# Shaping an antibody Fv against a divalent cation tolerance protein

The target is a divalent cation tolerance protein, and the binder is an antibody Fv.

Target sequence: MIVLVETTASSRDEAERIARLCVERGLAACANIDEVRSIYRWQGEMQEETEFRILLKTARESLDALSALIRTNHSYEEPAILALEVCGGSPSFLAWVKENSRGEGG

Starting Fv: VH: EVQLVESGGGLVQPGGSLRLSCAASGFTISDYYMHWVRQAPGKGLEWVAYISTRSGLTSYADSVKGRFTISADTSKNTAYLQMNSLRAEDTAVYYCAREKLGKPTGLDYWGQGTLVTVSS VL: DIQMTQSPSSLSASVGDRVTITCRASQSVYLFLAWYQQKPGKAPKLLIYSASKLQSGVPSRFSGSRSGTDFTLTISSLQPEDFATYYCQQSLSLIQTFGQGTKVEIK

Predicted structure:
Amino acid sequence: MIVLVETTASSRDEAERIARLCVERGLAACANIDEVRSIYRWQGEMQEETEFRILLKTARESLDALSALIRTNHSYEEPAILALEVCGGSPSFLAWVKENSRGEGG
Amino acid sequence: EVQLVESGGGLVQPGGSLRLSCAASGFTISDYYMHWVRQAPGKGLEWVAYISTRSGLTSYADSVKGRFTISADTSKNTAYLQMNSLRAEDTAVYYCAREKLGKPTGLDYWGQGTLVTVSS
Amino acid sequence: DIQMTQSPSSLSASVGDRVTITCRASQSVYLFLAWYQQKPGKAPKLLIYSASKLQSGVPSRFSGSRSGTDFTLTISSLQPEDFATYYCQQSLSLIQTFGQGTKVEIK
């Protein structure tokens, strides 16, 4: 099973650093990064800011390790880390994600 | 046969500079993180820095940040540690070691080390 | 930085003894923990990676385990060639750290 893992960072440099780390460690097959406008309430006040979303494609079995890697190396104390199940996709792409995100060496 | 050979160590005065080299053979460094780890005489291991040879991502121990620069030249299959503003506490044997990219591993091969002595 | 605290700092044991060395992380490192053996005058040698996986060529008397932030290296039956200093290393953080080492001496 494949999952999409989403997190956000306050700068492009941090988003790219986290994305590179996750892919290079074999805990995600790939990462997409885009600029987003974040609107939310914090301590009773409306907040609006530019953030950078990282969308990681990974095998379900790597989710815990991937989450630990993101949390430890993220500048936010409590970063958003959300996992979404993938219900389908092209068979060759799903297989490629599995092969490139198992996280375990031989 | 996998080999990592460190060179460039020696005696240097405080405030001086040295450049260490780690020449790899038997594998290509492009598939690895390259690390430097040091050990002061009679002391334990201290991680110094690493570089991803694929992305150029680097990380440094707080004790060397701003003074040391790790780099790699994949065409020469060699990693480097440029050490500036050297202090007595930088005196150590400096090992290079590799870590496989894309798989969770440890530092699975180490060089023999090169001695750096910082003394007036 | 994540501190790695090893205990004991040294120990003496007889051939055949079961030896355990503990490494505690100051915060969770999940499974990103390795163990190394270093003999005098030599470079360290990787024993265990990912907390519990045995490196190729390492005798099966060596094993690693994790309980929360505590990690244990076990030598099930100490051999004369196991005289060495042992180090743990966390690699979850971009700033990696070693424990201070545990010297194992044979009685």
């Amino acid at each position: 099973m494949i999952v999409l893992v989403e997190t956000t960072a306050s700068s492009r440099d941090e988003a790219e650093r986290i994305a590179r780390l996750c892919v290079e460690r074999g805990l995600a097959a790939c990462a997409n990064i885009d600029e987003v406008r974040s609107i939310y309430r914090w301590q009773g006040e409306m907040q609006e800011e530019t953030e950078f979303r990282i969308l990681l494609k990974t095998a379900r079995e790597s989710l815990d390790a991937l989450s630990a890697l993101i949390r430890t190396n993220h500048s936010y104390e409590e970063p958003a880390i959300l996992a979404l199940e993938v219900c389908g996709g092209s068979p060759s792409f799903l297989a490629w994600v599995k092969e490139n995100s198992r996280g375990e060496g031989g | 046969e996998v080999q990592l050979v460190e060179s460039g160590g020696g005696l240097v005065q405080p405030g001086g500079s040295l450049r260490l080299s780690c020449a790899a053979s038997g594998f290509t460094i492009s598939d690895y993180y390259m690390h430097w780890v040091r050990q002061a005489p009679g002391k334990g291991l201290e991680w110094v820095a690493y570089i991803s040879t694929r992305s150029g991502l680097t990380s440094y121990a707080d004790s060397v940040k701003g003074r040391f620069t790790i780099s790699a030249d994949t065409s020469k299959n060699t990693a480097y540690l440029q050490m500036n503003s050297l202090r007595a506490e930088d005196t150590a044997v400096y090992y290079c070691a590799r870590e496989k990219l894309g798989k969770p591993t440890g530092l699975d091969y180490w060089g023999q080390g090169t001695l750096v002595t910082v003394s007036s | 930085d994540i501190q790695m605290t090893q205990s004991p700092s040294s120990l003496s044991a007889s051939v055949g003894d079961r030896v355990t060395i503990t490494c505690r992380a100051s915060q969770s490192v999940y499974l990103f923990l390795a163990w190394y053996q270093q003999k005098p005058g030599k470079a360290p040698k990787l024993l265990i990676y990912s907390a519990s996986k045995l490196q190729s060529g390492v005798p099966s008397r060596f094993s690693g385990s994790r309980s929360g932030t505590d990690f244990t290296l076990t030598i099930s039956s100490l051999q004369p060639e196991d005289f060495a200093t042992y180090y743990c290393q966390q690699s979850l953080s971009l700033i990696q750290t070693f424990g201070q080492g545990t010297k194992v001496e044979i009685k």

The site spans two helical stretches of the target, Arg17 to Arg25 and Asp64 to Asn73, along with loop residues Gly26, Leu27, Gly103 and Glu104. Numbering runs sequentially along each chain, without an antibody numbering scheme.

Every structure and effect described here is computed, with predicted complexes judged at their interface, and none is measured. Each mutant is compared with the baseline, the best design up to that point.

## CDR-L3 and CDR-H3 around target Arg25

Light-chain Ser93Phe is predicted to leave binding about unchanged. The serine only grazes target Thr72 and Asn73, while the phenylalanine rests against Thr72 and hydrogen-bonds to Arg25 through its backbone. Neighboring light-chain Leu92 gains a backbone bond to Arg25 too, but loses its packing against target Ala68, Leu69 and Thr72. Gains and losses seem to cancel, and the serine stays.

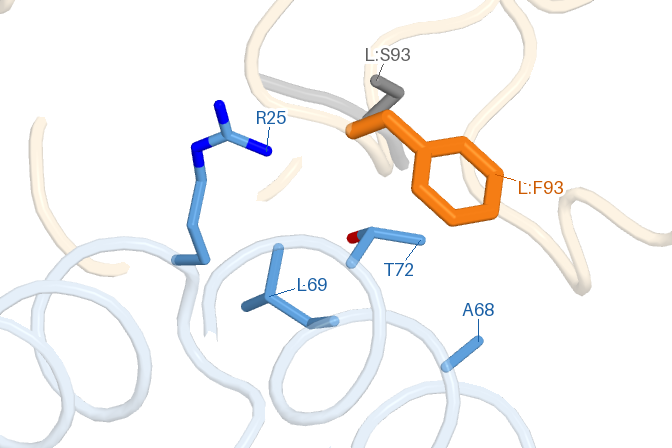
Light-chain Ser93Phe near target Arg25, Ala68, Leu69 and Thr72, with the old binder laid onto the new pose, the old side chain gray, the new one orange and target residues blue. The close-ups each come from a single predicted structure, whose polar contacts are dashed; only those that persist from model to model count as bonds in the text.

Heavy-chain Pro104Tyr is computed to be roughly neutral. Proline sits at the fringe of target Arg25 and Gly103, and tyrosine reaches farther to lie against Leu27, Gly103 and Glu104. The added contact brings no clear benefit, perhaps because proline's stiffening of the loop is worth as much. Proline is retained.

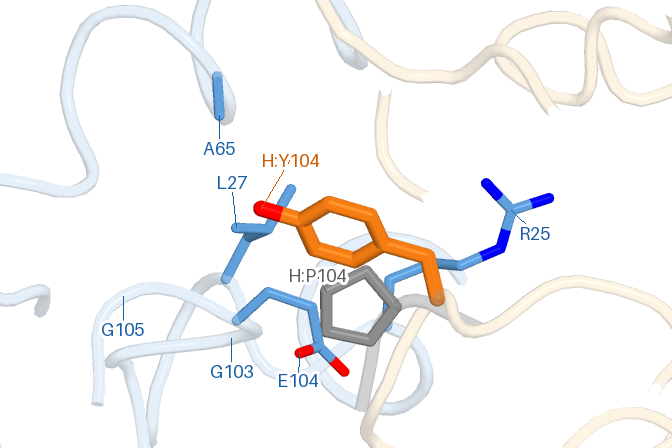
Heavy-chain Pro104Tyr with target Arg25, Leu27, Gly103 and Glu104.

## The heavy chain around target Glu24

With heavy-chain Ser52Asn, computed binding goes down sharply. This CDR-H2 serine hydrogen-bonds to target Glu24, and a small hydroxyl is a natural partner for a carboxylate. Asparagine can also donate hydrogen bonds, but its larger amide may not fit the same geometry. The mutant cannot be placed reliably on the target, so that remains an inference.

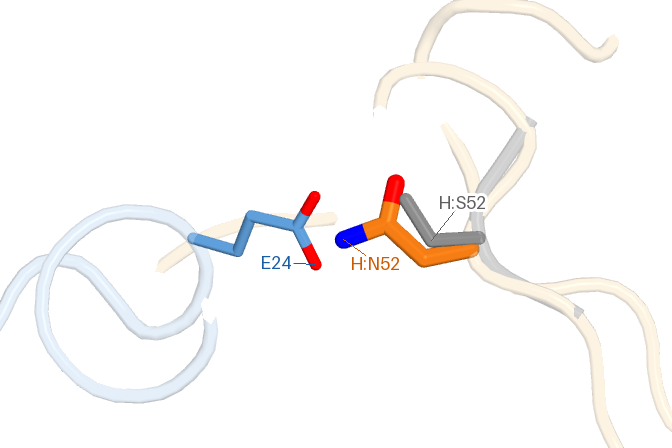
Heavy-chain Ser52Asn beside target Glu24, with the mutant laid onto the earlier design's pose.

Heavy-chain Ser55Met is predicted to diminish binding greatly. Ser55 also hydrogen-bonds to target Glu24, and the mutant's binding mode is uncertain. Methionine has no side-chain donor, so it plausibly leaves the charge less well satisfied while adding bulk. Both serines remain.

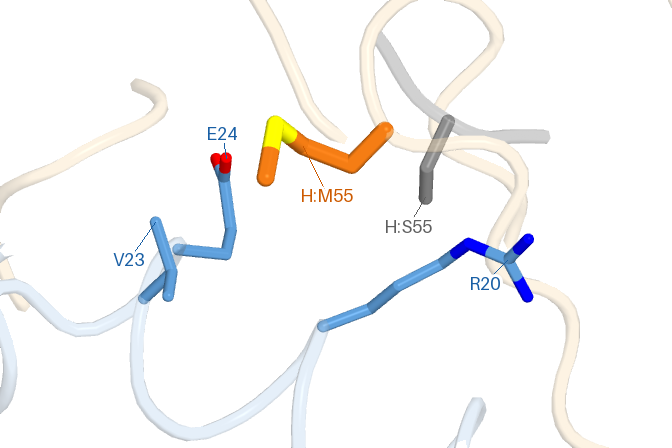
Heavy-chain Ser55Met with target Arg20, Val23 and Glu24.

Heavy-chain Tyr33Gly makes little difference to computed binding. The CDR-H1 tyrosine hydrogen-bonds to target Glu24, whereas glycine keeps no consistent contact. Meanwhile, heavy-chain Leu57 settles against target Arg17 and Leu21, which may compensate. Hydrogen bonds to the same residue need not be equally valuable. With nothing gained, the baseline keeps tyrosine.

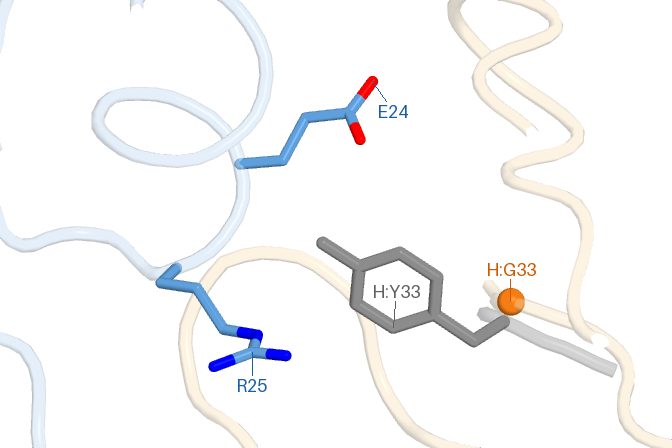
Heavy-chain Tyr33Gly with target Glu24 and Arg25.

For heavy-chain Tyr50Thr, predicted binding holds about level. Tyrosine just brushes target Leu21 and Arg25, and the shorter threonine falls out of regular contact. Heavy-chain Ser55 picks up packing with target Arg20, as Leu57 does with Arg17. The ring apparently contributes little that cannot be replaced, but the mutation is not adopted.

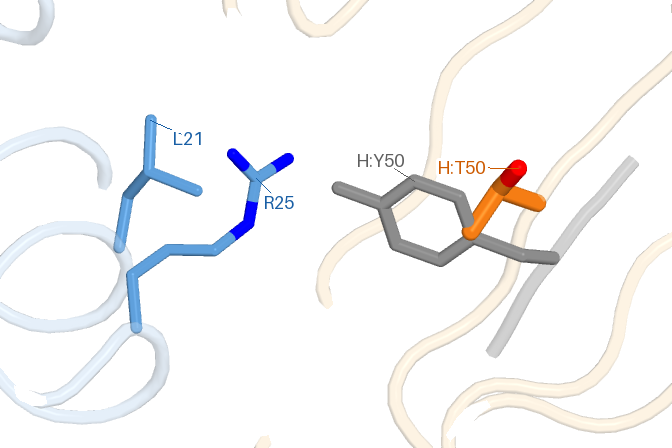
Heavy-chain Tyr50Thr with target Leu21 and Arg25.

## The light chain along the Asp64 to Asn73 helix of the target

Light-chain Ser28Met is computed to be strongly unfavorable. The CDR-L1 serine has only a glancing contact with target Thr72, yet the mutant yields no dependable model of the complex. The contacts do not explain the loss, and serine is kept.

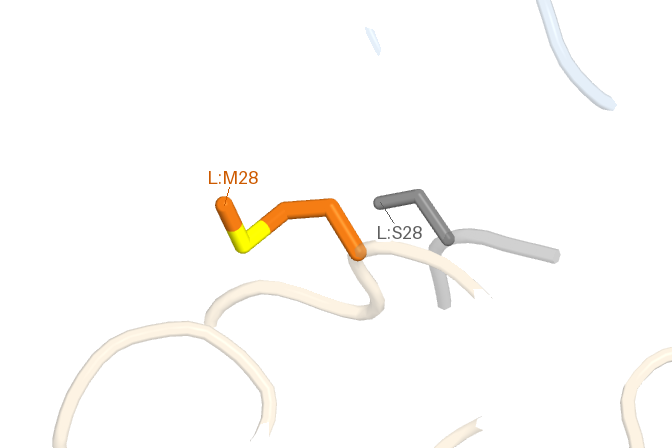
Light-chain Ser28Met, with no target residue close enough to be drawn.

Light-chain Leu92Gln is predicted to diminish binding. Leucine lies against target Ala68, Leu69 and Thr72, and its backbone hydrogen-bonds to Asn73. Glutamine's placement is unresolved, but a polar amide is probably a poorer match for this largely nonpolar patch. Leucine stays.

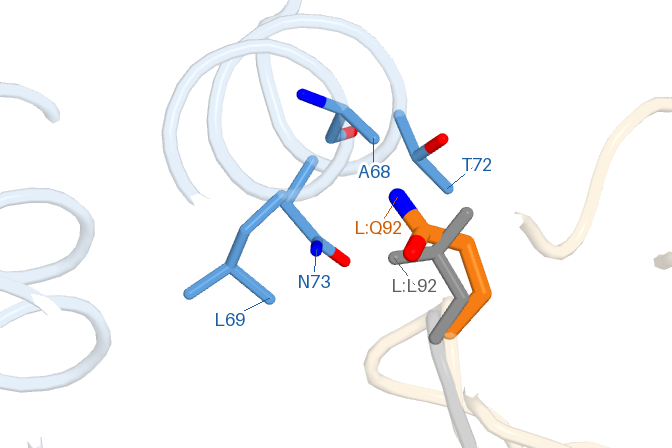
Light-chain Leu92Gln with target Ala68, Leu69, Thr72 and Asn73, the mutant laid onto the earlier design's pose.

## CDR-H3 and CDR-L1 against the two helices

Computed binding goes down steeply with heavy-chain Gly102Gln. The glycine forms a main-chain hydrogen bond with the backbone of target Glu24, and the mutant has no trustworthy docked arrangement. Glycine permits close approach and unusual backbone angles, either of which a side chain could spoil. The mutation is dropped.

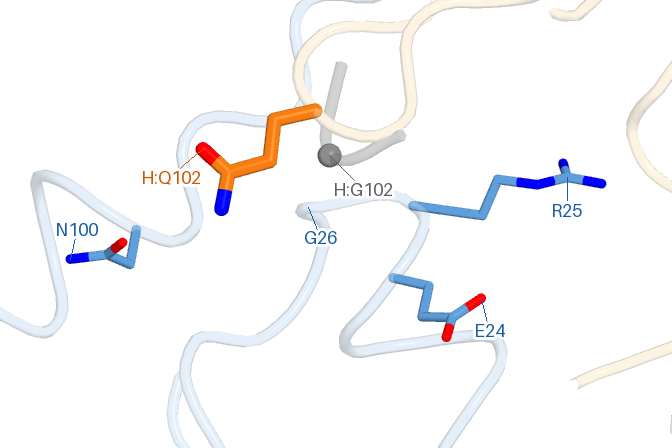
Heavy-chain Gly102Gln with target Glu24, Arg25, Gly26 and Asn100.

Light-chain Tyr30Arg is predicted to diminish binding substantially. The tyrosine covers target Asp64, Ala65 and Ala68. Arginine might look like a partner for Asp64, but the prediction settles on no convincing complex. A flat ring probably suits the alanine-rich surface better than a flexible, charged chain, and the baseline keeps it.

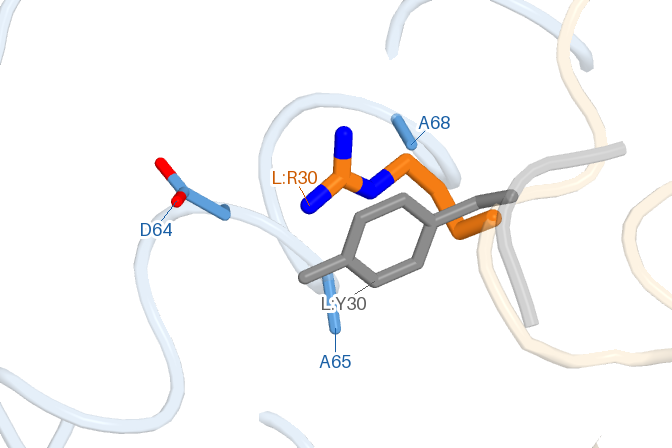
Light-chain Tyr30Arg with target Asp64, Ala65 and Ala68.

Heavy-chain Leu101Thr is computed to be highly unfavorable. Leucine leans on target Glu24, a reminder that charged residues also offer hydrocarbon surface. The mutant's position on the target is in doubt, though the shorter, beta-branched threonine may lose that cover or disturb CDR-H3. Leucine is retained.

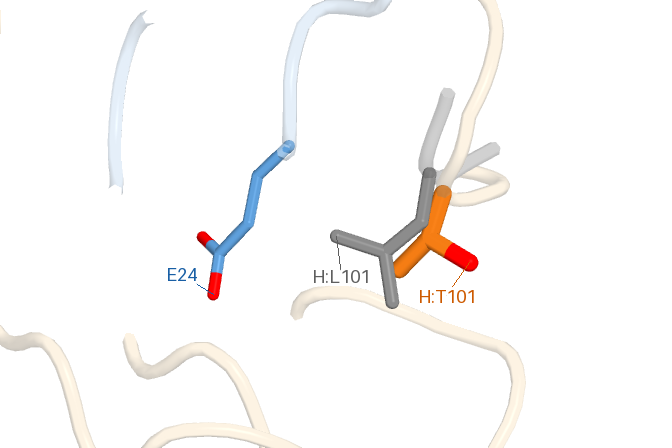
Heavy-chain Leu101Thr beside target Glu24.

## The Arg17 to Arg25 helix of the target and its adjoining loops

Light-chain Leu94Met is predicted to boost binding greatly. Both side chains nestle against target Arg17 and Leu21, with a backbone hydrogen bond to Asn73. Heavy-chain Leu57 also gains contact with Arg17. Such similar contacts do not fully explain so large an effect, but flexible, unbranched methionine may fit the space more comfortably. This mutant becomes the baseline.

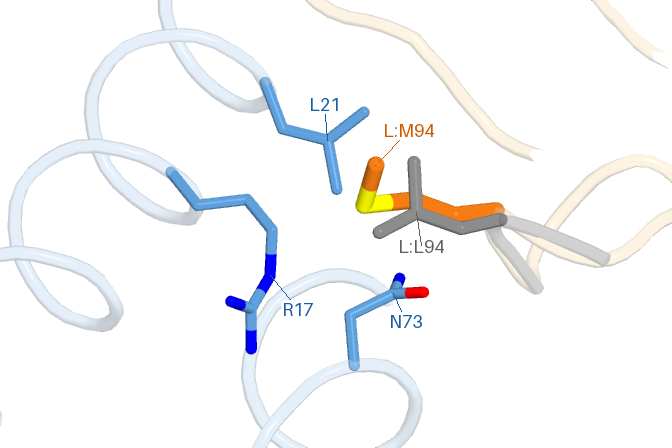
Light-chain Leu94Met with target Arg17, Leu21 and Asn73.

With heavy-chain Lys103Tyr, computed binding goes up. In the current baseline, lysine only skims target Arg25. Tyrosine spreads across target Leu27, Gly103 and Glu104, and its backbone hydrogen-bonds to that of Arg25.

Other heavy-chain residues also close around Arg25: Glu99 forms a salt bridge, Gly102 adds a backbone hydrogen bond and Tyr33 packs alongside. The light chain gives up the Ser91 backbone bond to Arg25 and the Phe32 contact with target Ala65. The ring may seat CDR-H3 more snugly, and removing a positive charge near an arginine could help. The mutation is carried forward.

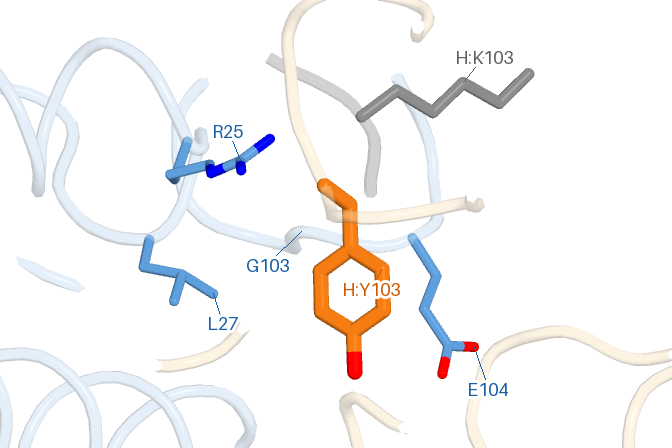
Heavy-chain Lys103Tyr with target Arg25, Leu27, Gly103 and Glu104.

Heavy-chain Arg54Ser is computed to be favorable. Neither residue does more than graze target Glu24, but heavy-chain Leu57 now reaches target Arg20. Removing a long cation near this arginine-rich helix may let CDR-H2 sit closer, although the evidence is indirect. Ser54 joins the baseline.

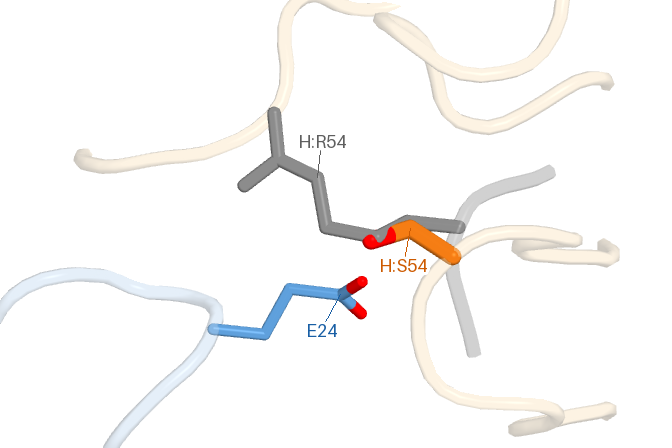
Heavy-chain Arg54Ser beside target Glu24.

## CDR-L3 and CDR-H2 between target Arg17 and Asn73

Light-chain Met94Leu, which restores the starting residue, is predicted to diminish binding greatly. Leucine keeps methionine's contacts with target Arg17 and Leu21 and the backbone bond to Asn73, and even adds packing against Asn73. However, heavy-chain Leu57 loses target Arg20, and light-chain Tyr30 loses Ala68. This suggests that position 94 influences how both chains sit. Methionine, preferred in both backgrounds, stays.

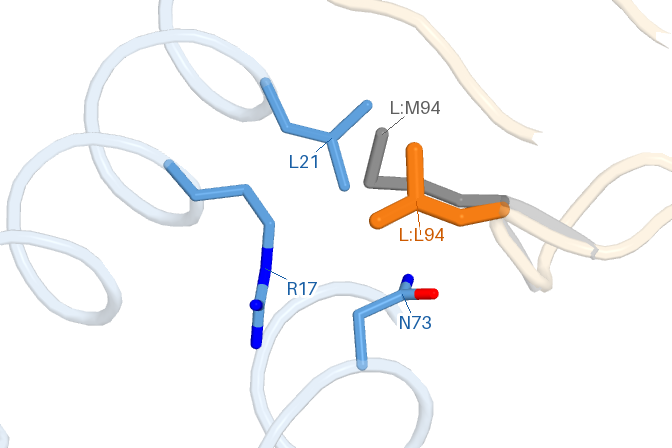
Light-chain Met94Leu with target Arg17, Leu21 and Asn73.

Computed binding goes down with heavy-chain Leu57Ala. Leucine now spans target Arg17, Arg20 and Leu21, while alanine scarcely reaches Arg20. Heavy-chain Ser55 gains contact with Arg20, apparently too little to replace a large nonpolar side chain across the arginine stems and Leu21. Leucine remains.

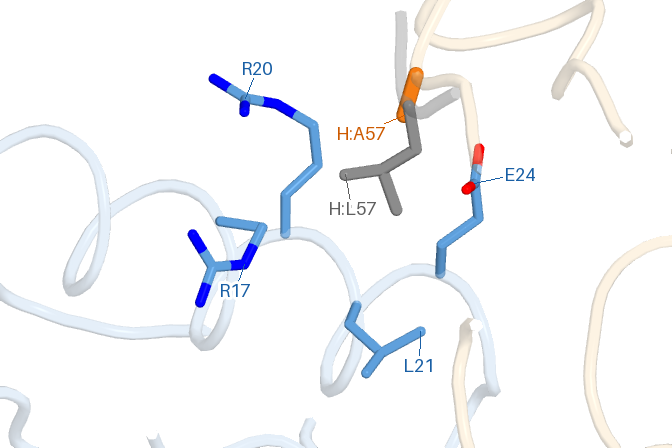
Heavy-chain Leu57Ala with target Arg17, Arg20, Leu21 and Glu24.

Light-chain Ser93Ala is computed to be unfavorable. Both residues make only marginal contact with target Thr72 and Asn73, but heavy-chain Leu57 loses its hold on target Arg17 and Arg20. The effect looks indirect. Since phenylalanine is tolerated here in the starting design, a simple need for a hydroxyl is not established. Serine is kept.

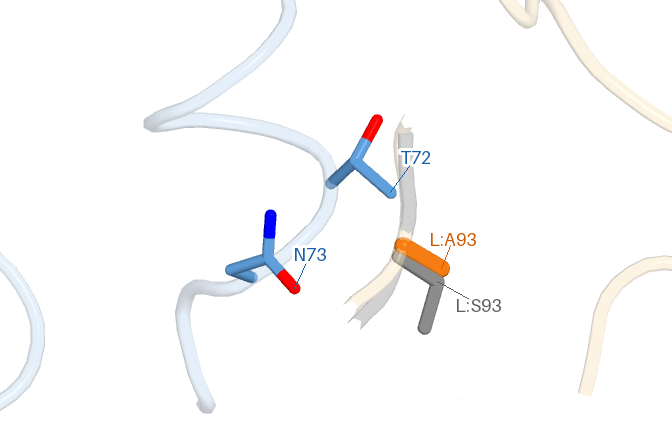
Light-chain Ser93Ala with target Thr72 and Asn73.

## What this target wants from a binder

The best design combines heavy-chain Arg54Ser/Lys103Tyr with light-chain Leu94Met. It is predicted to bind far better than the starting Fv, with a confidently modelled interface.

Final Fv: VH: EVQLVESGGGLVQPGGSLRLSCAASGFTISDYYMHWVRQAPGKGLEWVAYISTSSGLTSYADSVKGRFTISADTSKNTAYLQMNSLRAEDTAVYYCAREKLGYPTGLDYWGQGTLVTVSS VL: DIQMTQSPSSLSASVGDRVTITCRASQSVYLFLAWYQQKPGKAPKLLIYSASKLQSGVPSRFSGSRSGTDFTLTISSLQPEDFATYYCQQSLSMIQTFGQGTKVEIK

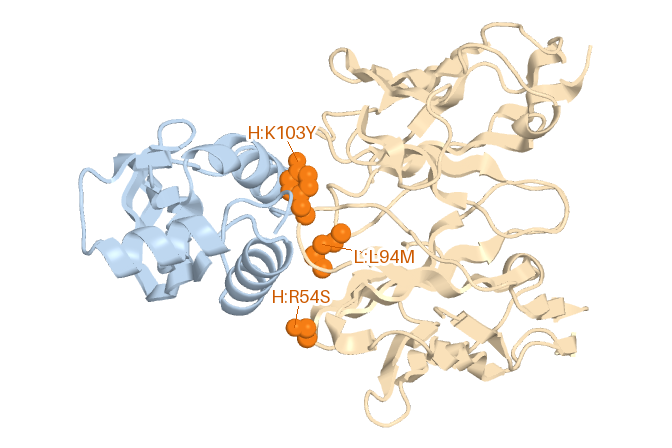
The whole final complex, with the target pale blue, the binder pale orange and side chains that differ from the start as orange spheres.

Around target Glu24, the predictions favor small hydroxyls at heavy-chain 52 and 55, leucine at 101 and glycine at 102, with serine preferred to arginine at 54. For target Arg25 and the adjoining loops, they favor tyrosine at heavy-chain 103. The final model also has salt bridges from heavy-chain Glu99 to target Arg25 and from light-chain Lys53 to target Glu104, though neither is tested by mutation.

On the helical faces, the predictions favor sizable nonpolar or aromatic side chains. Light-chain Met94 and heavy-chain Leu57 cover the patch around target Arg17 and Leu21, while light-chain Tyr30 and Leu92 cover the stretch from target Asp64 to Asn73.

They disfavor enlarging heavy-chain Ser52, Ser55 or Gly102, shortening heavy-chain Leu57 or Leu101, placing arginine at light-chain 30 or glutamine at 92, and returning to leucine at 94. Heavy-chain 33, 50 and 104 tolerate the replacements tried. Sparse contact does not guarantee such freedom, however, since light-chain Ser28Met and Ser93Ala both lower predicted binding.